Mutations in a minibinder against an MmcQ family protein

The target was an MmcQ family protein from Fusobacterium.

Target sequence: MRELNNFIKDRKIDFKKLEEFGFELIDNSYYYYTSLLKNQFKMSVKISLDNSIFTEIIDTETNEPYILHLLEMKRSGYSEKVYKAYSEILAKIQKECFEDEIFKANYTKEIVAYIKNKYGDKLEFLWEKSPKNAVVRRKSSKKWYAVILTVSKRKLNLDCDEIIEVINLHNIAEEMKKLIDNKKYFPAYHMNKKYWCTICLDGTVELEEIYKLIDISYELAK

Starting binder sequence: MKDFKDMTEEELMEFLRSVIIEKLGYDEDNEDDEEMIEMIAAFAREHYEEYEDPEDFVEDIKNN

A model of the two together, with the target as the first chain:
Amino acid sequence: MRELNNFIKDRKIDFKKLEEFGFELIDNSYYYYTSLLKNQFKMSVKISLDNSIFTEIIDTETNEPYILHLLEMKRSGYSEKVYKAYSEILAKIQKECFEDEIFKANYTKEIVAYIKNKYGDKLEFLWEKSPKNAVVRRKSSKKWYAVILTVSKRKLNLDCDEIIEVINLHNIAEEMKKLIDNKKYFPAYHMNKKYWCTICLDGTVELEEIYKLIDISYELAK
Amino acid sequence: MKDFKDMTEEELMEFLRSVIIEKLGYDEDNEDDEEMIEMIAAFAREHYEEYEDPEDFVEDIKNN
């Protein structure tokens, strides 16, 4: 049985979709079994609740394990067909049963859920080499109303190198002047500070206050 | 300095990028810096109407 370290990177298990895919929960692990190449091989996939995934291929004629690390190095002809079939199953599981988890903070997860539930909007990841930065746009106008970033607190002129998740939100200039205090509400770093503020997603501002500001920003994006 | 309304798309993007590179000290030949330049420029391109004129943008970027 082989552990796949990169399979779960920046992803989380959707247990409902595991079950819909055909996984069965046995002793705190999810198991899936299938056949490859007209029943010539049996493939098993084990997903543990600790976010580890293991696979095994058994040759049905010999009832012995098929060694995947040798397949990767010395595959040709028939062994390449086995590897491709195996890889297609894994890709389908990953696509259908896992969700991206780029942002880790509980506050961020609550905000993403709020936006999805109220507005039906999703995070858009526009920068391949900066994957922990996302925008949210209003569908009707395509205008950005929220930006979720991972930044150092030092960028907010705090004497700290801690990396945190933040949200940038839009407001009219008059309200922004009242809001900015450089303690809870910061001028947006590298963005128009007249109309955008940065809020740390670490509990310094209550979620209900952030939701109100999201709604204001959404309405300005019309 | 040419007003935003008088800029073509190409002129606008060139202006936004040049200000970001110059005022923030980024190196466009560095891959990580180029991603930051691209991100900041994309936001500015989407919302440049929030600035009254190009000098407001320059001042905003300069005061990061």
């Amino acid at each position: 049985m082989r552990e796949l370290n990169n399979f779960i990177k920046d992803r989380k298990i959707d247990f409902k979709k595991l079950e819909e895919f055909g996984f069965e929960l046995i002793d705190n692990s999810y198991y899936y079994y299938t056949s490859l190449l007209k029943n010539q091989f049996k493939m098993s996939v084990k997903i543990s609740l600790d976010n580890s995934i293991f696979t095994e291929i058994i040759d049905t004629e010999t009832n012995e394990p098929y060694i995947l690390h040798l397949l990767e190095m010395k595959r040709s002809g028939y062994s390449e067909k086995v590897y491709k079939a195996y890889s297609e199953i894994l890709a389908k599981i990953q696509k259908e049963c896992f969700e991206d988890e780029i942002f880790k903070a509980n506050y961020t997860k609550e905000i993403v859920a709020y936006i999805k539930n109220k507005y039906g909007d999703k995070l858009e990841f526009l920068w391949e080499k900066s994957p922990k930065n996302a925008v949210v746009r209003r569908k009707s106008s395509k205008k950005w109303y929220a930006v979720i970033l991972t930044v150092s607190k030092r960028k907010l002129n705090l004497d700290c190198d801690e990396i945190i998740e933040v949200i940038n939100l839009h407001n009219i200039a008059e309200e922004m002047k009242k809001l900015i205090d450089n303690k809870k509400y910061f001028p947006a770093y590298h963005m128009n500070k007249k109309y955008w503020c940065t809020i740390c997603l670490d509990g310094t501002v209550e979620l209900e206050e952030i939701y109100k500001l999201i709604d204001i920003s959404y309405e300005l994006a019309k | 300095m040419k007003d935003f309304k008088d800029m073509t798309e190409e002129e606008l993007m060139e202006f936004l990028r040049s200000v970001i590179i110059e005022k923030l000290g980024y190196d466009e030949d560095n891959e990580d810096d180029e991603e930051m330049i691209e991100m900041i420029a994309a936001f500015a391109r989407e919302h440049y109407e929030e600035y009254e004129d190009p000098e407001d943008f320059v001042e905003d970027i300069k005061n990061n």

Nothing here was measured in a laboratory; every structure and every effect on binding was a computational prediction.

1. We began with D60N, in the binder's third helix. Asp60 lay against the target's Asn192 and held its Lys193 through hydrogen bonds and a salt bridge. Engineered into the starting design, the mutation loosened predicted binding and was set aside. No reliable pose emerged, but asparagine keeps aspartate's shape without its charge, so the salt bridge was the likely loss.

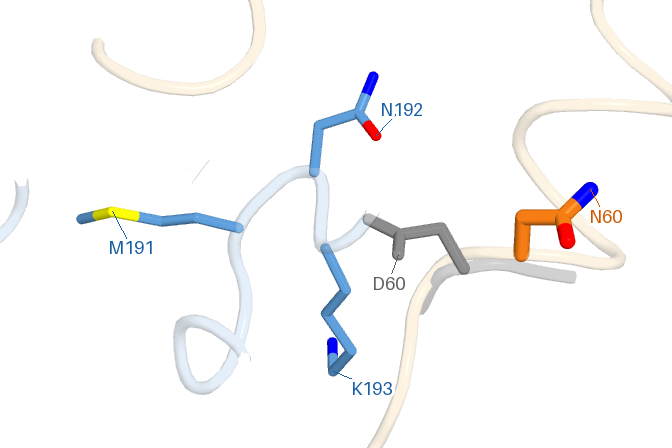
D60N overlaid on the earlier pose, with the old side chain gray, the new one orange, and target residues Met191, Asn192 and Lys193 blue. These views use one predicted model apiece and draw its polar contacts as dashes; the text follows the consensus of the predictions, so the two can differ.

2. In the second helix, I40R replaced an isoleucine that rested on the target's His190. The target was predicted to find this an essentially unchanged partner, and Ile40 stayed. The arginine could not be placed with confidence, though its long hydrocarbon stem may have stood in for isoleucine.

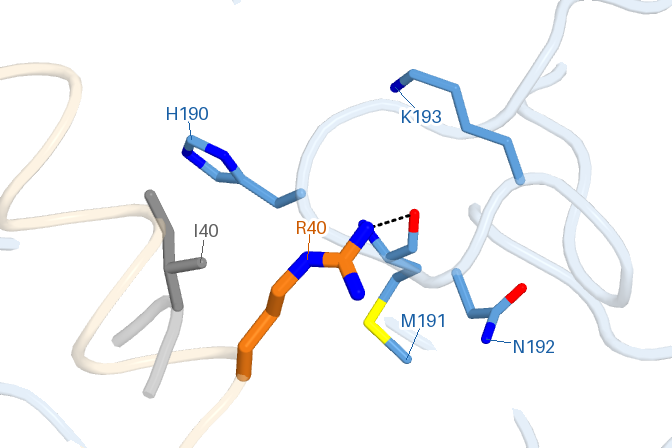
I40R beside target residues His190, Met191, Asn192 and Lys193.

3. Next door, M39R changed a methionine that packed against the target's Trp127 and Asn133. Predicted binding worsened, so Met39 remained. The pose was uncertain, but a long, charged side chain plausibly suited this partly aromatic surface less than a nonpolar one.

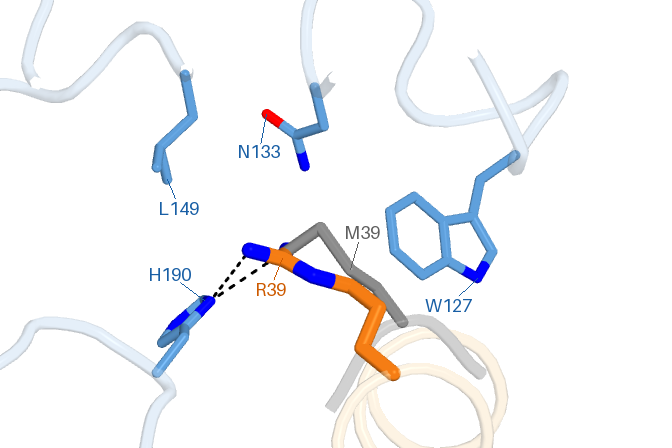
M39R among target residues Trp127, Asn133, Leu149 and His190.

4. D60E lengthened the binder's acid that paired with the target's Lys193. With glutamate in place, the binder was predicted to underperform the working design, which was still the starting sequence. No dependable pose was found. Charge alone was apparently insufficient, perhaps because the extra carbon moved the carboxylate out of position.

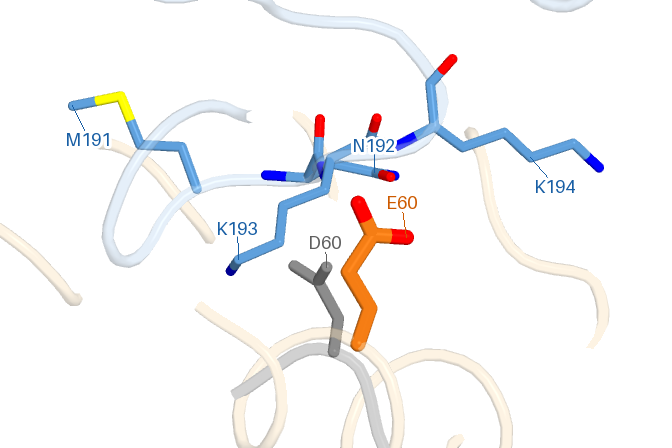
D60E overlaid on the earlier pose, near target residues Asn192, Lys193 and Lys194.

5. I40Y put an aromatic ring where the binder's isoleucine met the target's His190. The computed verdict for binding was improvement, and Tyr40 entered the working design. It too leaned on His190, while the binder's Asn64 lost contact with that residue. A broad, flat ring probably covered the histidine better than a branched chain had.

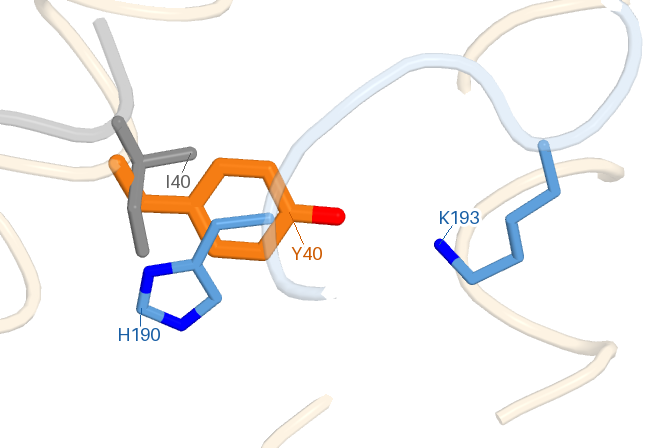
I40Y with target residues His190 and Lys193.

6. D60G removed the side chain of Asp60, which had a salt bridge to the target's Lys193 and a hydrogen bond to its backbone. Against the working design, predicted binding came out far worse, and the mutation was dropped. There was no trustworthy pose, but glycine presumably gave up the charge pair and may also have destabilized the third helix.

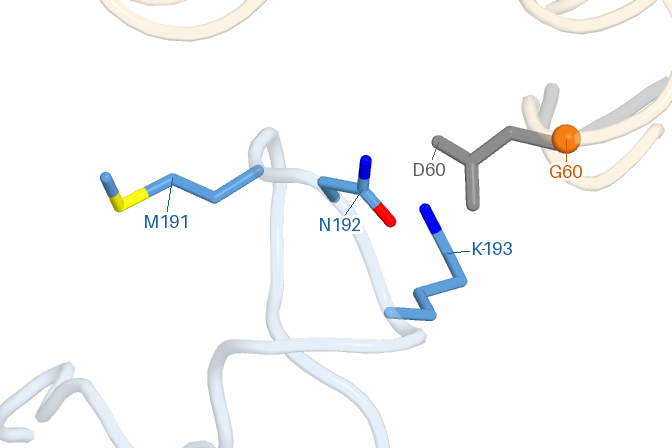
D60G overlaid on the earlier pose, beside target residues Met191, Asn192 and Lys193.

7. E38Q neutralized a second-helix glutamate that only grazed the target's Trp127. Built into the working design, the mutation roughly preserved predicted binding, and it was not kept. Glutamine brushed the same tryptophan just as lightly, suggesting that the charge here mattered little.

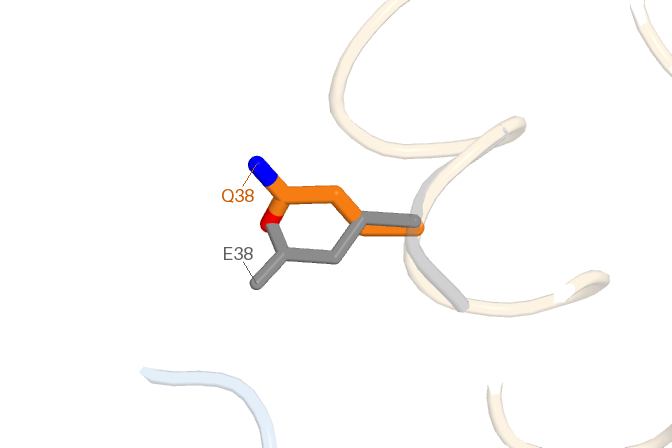
E38Q, with no target residue near enough to be drawn.

8. E35A shortened a second-helix glutamate that lay along the target's Lys129. The target was predicted to find this a tighter partner, and Ala35 was carried forward. Alanine only skimmed the target's Trp127 and Ser130, but other contacts changed. The binder's Met39 reached target Leu149, its Tyr40 hydrogen-bonded to target Lys193, and its Phe43 traded target Trp127, Val147 and His190 for Asn192. A small, helix-favoring residue may have let the helix settle more comfortably.

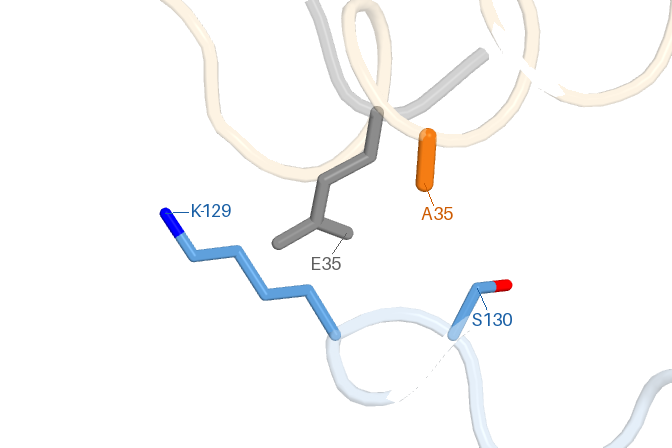
E35A next to target residues Lys129 and Ser130.

9. K62W placed tryptophan in the third helix, at a lysine with no lasting target contact. Modelled binding worsened sharply, and Lys62 stayed. With no reliable pose, the contacts did not explain the result; the bulky ring might have disturbed the binder's own fold.

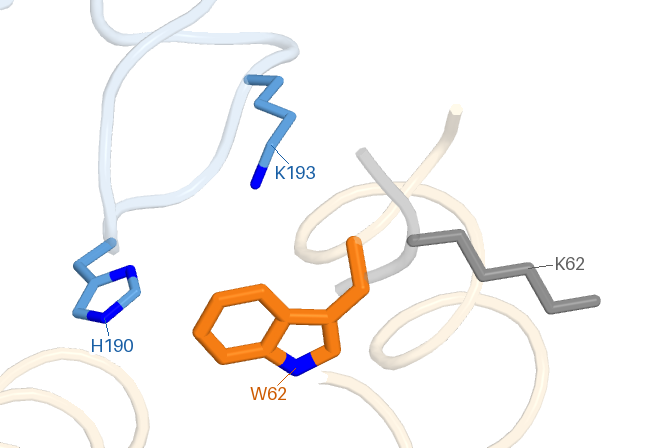
K62W overlaid on the earlier pose, with target residues His190 and Lys193.

10. Y40S cut back the binder's tyrosine that covered the target's His190 and hydrogen-bonded to its Lys193. With serine in place, the binder was predicted to fall far short of the working design, which kept Tyr40. The new contacts could not be established. Isoleucine, arginine and tyrosine all offered substantial packing surface, and serine was probably too small to do so.

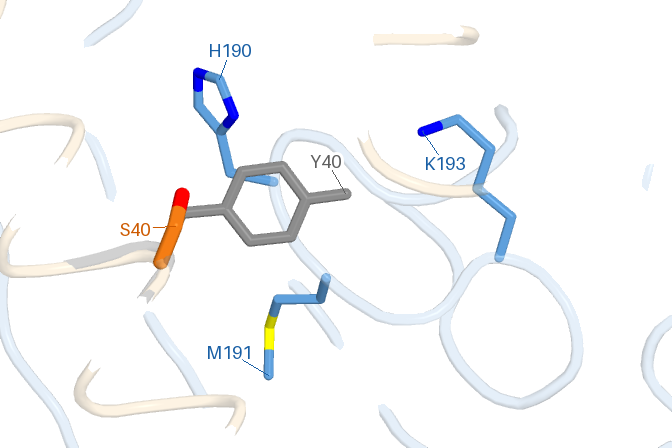
Y40S near target residues His190, Met191 and Lys193.

11. Y26H changed a tyrosine in a binder loop that both touched and hydrogen-bonded to the target's His190. The computed verdict was severe impairment of binding, so Tyr26 was retained. No convincing pose resulted. The smaller, more polar ring may have failed to reach His190, or supported the binder's own loop less well.

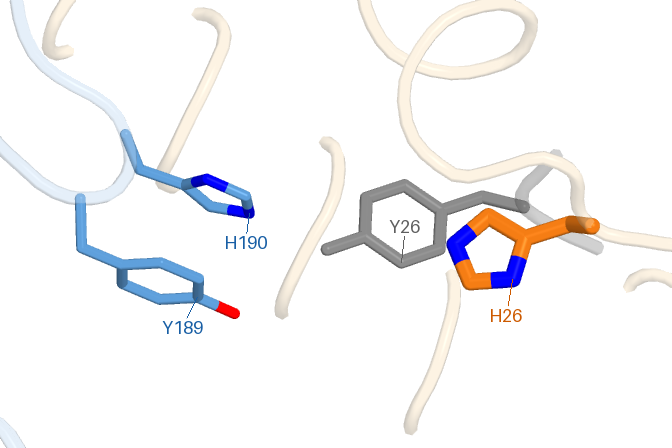
Y26H overlaid on the earlier pose, beside target residues Tyr189 and His190.

12. A42G removed a second-helix methyl group that scarcely met the target's Trp144. Compared with the working design, predicted binding came out better, and Gly42 was adopted. Glycine made only glancing contact with the target's Trp127 and Trp144. However, the binder's Phe43 regained target Trp127 and Val147, and the backbone of its Ala35 hydrogen-bonded to target Ser130. In exchange, binder Tyr26 and Tyr40 lost their hydrogen bonds to the target, and binder Met39 left target Leu149. Glycine usually costs helix stability, but here it perhaps made room for a closer fit against the tryptophans.

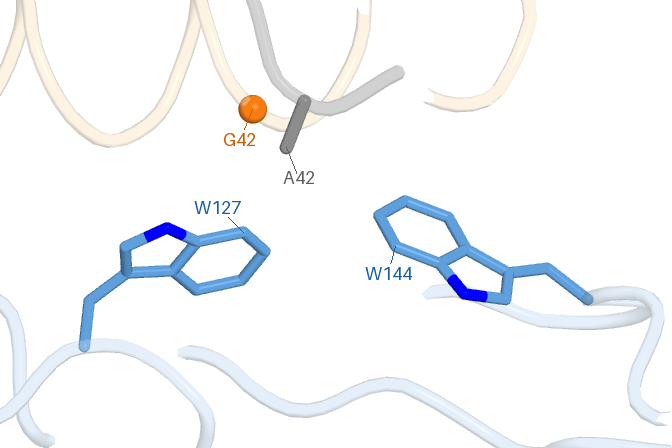
A42G with target residues Trp127 and Trp144.

13. D60S substituted a small, neutral side chain for the aspartate that touched the target's Asn192 and paired with its Lys193. Introduced into the working design, the mutation loosened predicted binding and was left behind. Serine made no persistent target contact, and the binder's Asn63 also came away from Lys193. A hydroxyl seemingly could not replace the carboxylate that secured this helix.

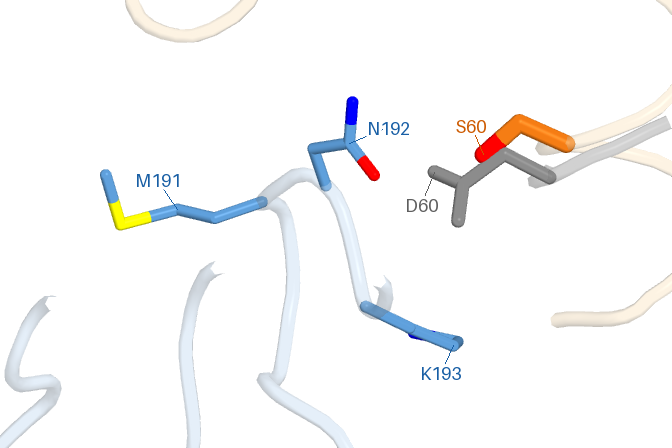
D60S beside target residues Met191, Asn192 and Lys193.

14. A35L enlarged the binder's alanine, which by now sat against the target's Lys129 and made a backbone hydrogen bond to its Ser130. The target was predicted to find this a much looser partner, so Ala35 stayed. The binder shifted its pose, leaving leucine in only faint contact with Ser130. As step 8 had suggested, this target loop seemed to favor a small neighbor.

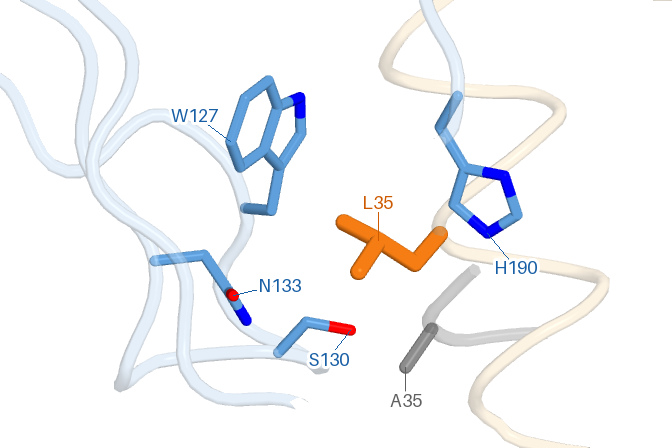
A35L with the old binder overlaid on the new pose, near target residues Trp127, Ser130, Asn133 and His190.

15. M39V put a short, branched side chain where methionine contacted the target's Trp127, Ser130 and Asn133. Predicted binding improved, and Val39 joined the working design. Valine kept Trp127 and Asn133, and the backbone of the binder's Glu38 gained a hydrogen bond to that tryptophan. Binder residues Ala35, Met36 and Phe43 lost their packing against target Lys129, His190 and Leu149, respectively. A compact nonpolar group probably fitted here with less flexibility to surrender than methionine or arginine.

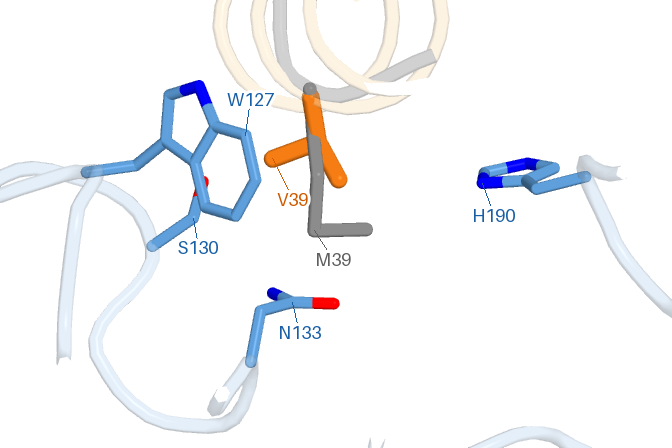
M39V among target residues Trp127, Ser130, Asn133 and His190.

16. F43Y added a hydroxyl to the second-helix phenylalanine nestled among the target's Trp127, Trp144, Val147, His190 and Met191. With tyrosine in place, the binder was predicted to underperform the working design, and Phe43 remained. Tyrosine hydrogen-bonded to target Asn133 but lost Met191, while the binder's Glu38 exchanged its backbone hydrogen bond to Trp127 for simple packing. The new bond probably did not repay the cost of putting a polar group in a largely nonpolar pocket.

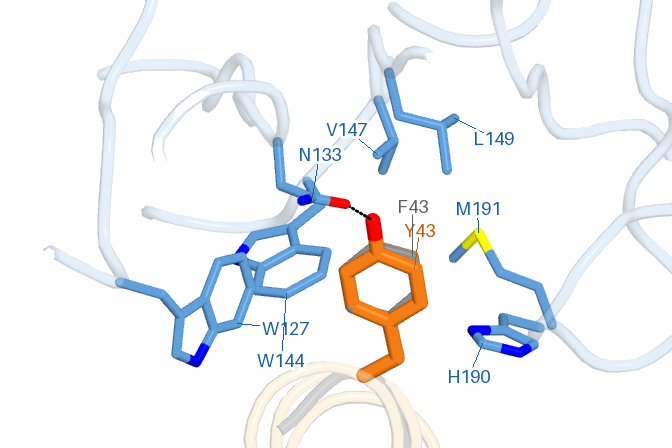
F43Y surrounded by target residues Trp127, Asn133, Trp144, Val147, His190 and Met191.

The best design overall came from step 15 and carried E35A, M39V, I40Y and A42G. It ranked far above the start in predicted binding, and its interface was modelled with confidence.

Final binder sequence: MKDFKDMTEEELMEFLRSVIIEKLGYDEDNEDDEAMIEVYAGFAREHYEEYEDPEDFVEDIKNN

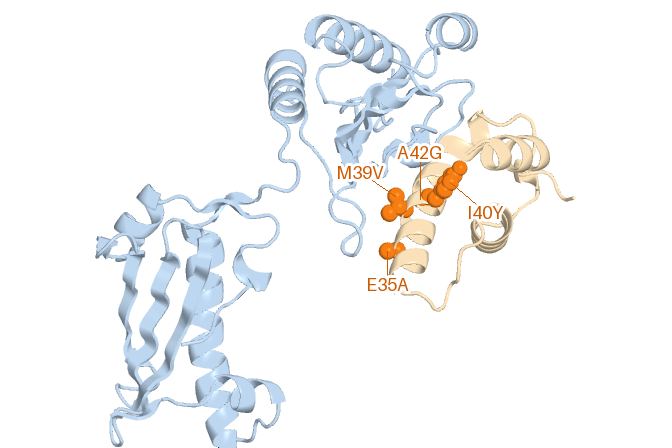
The whole final complex, with the target pale blue, the binder pale orange, and side chains that differ from the start as orange spheres.

So what did this target want from a binder? The predictions favored a second helix that set Phe43 into the pocket formed by the target's Trp127, Trp144, Val147, His190 and Met191. Around it, they favored a compact nonpolar residue at binder position 39, small residues at 35 and 42, and tyrosines at 26 and 40 near the target's His190. On the third helix, aspartate at 60 beat every replacement tried, apparently having both the charge and the length to suit the target's Lys193.

Other contacts in the final model went untested. The binder's Glu46 and His47 lay against target Trp144, its His47 and Glu50 met target Trp196, its Tyr51 engaged target Asn192, and its Asp56 formed a salt bridge with target Lys194.

On the binder, the predictions argued against leucine at 35, arginine at 39, serine at 40, an added hydroxyl at 43, histidine at 26 and tryptophan at 62. Overall, they favored a close fit around the aromatic residues, even where that meant trimming a side chain or giving up a hydrogen bond.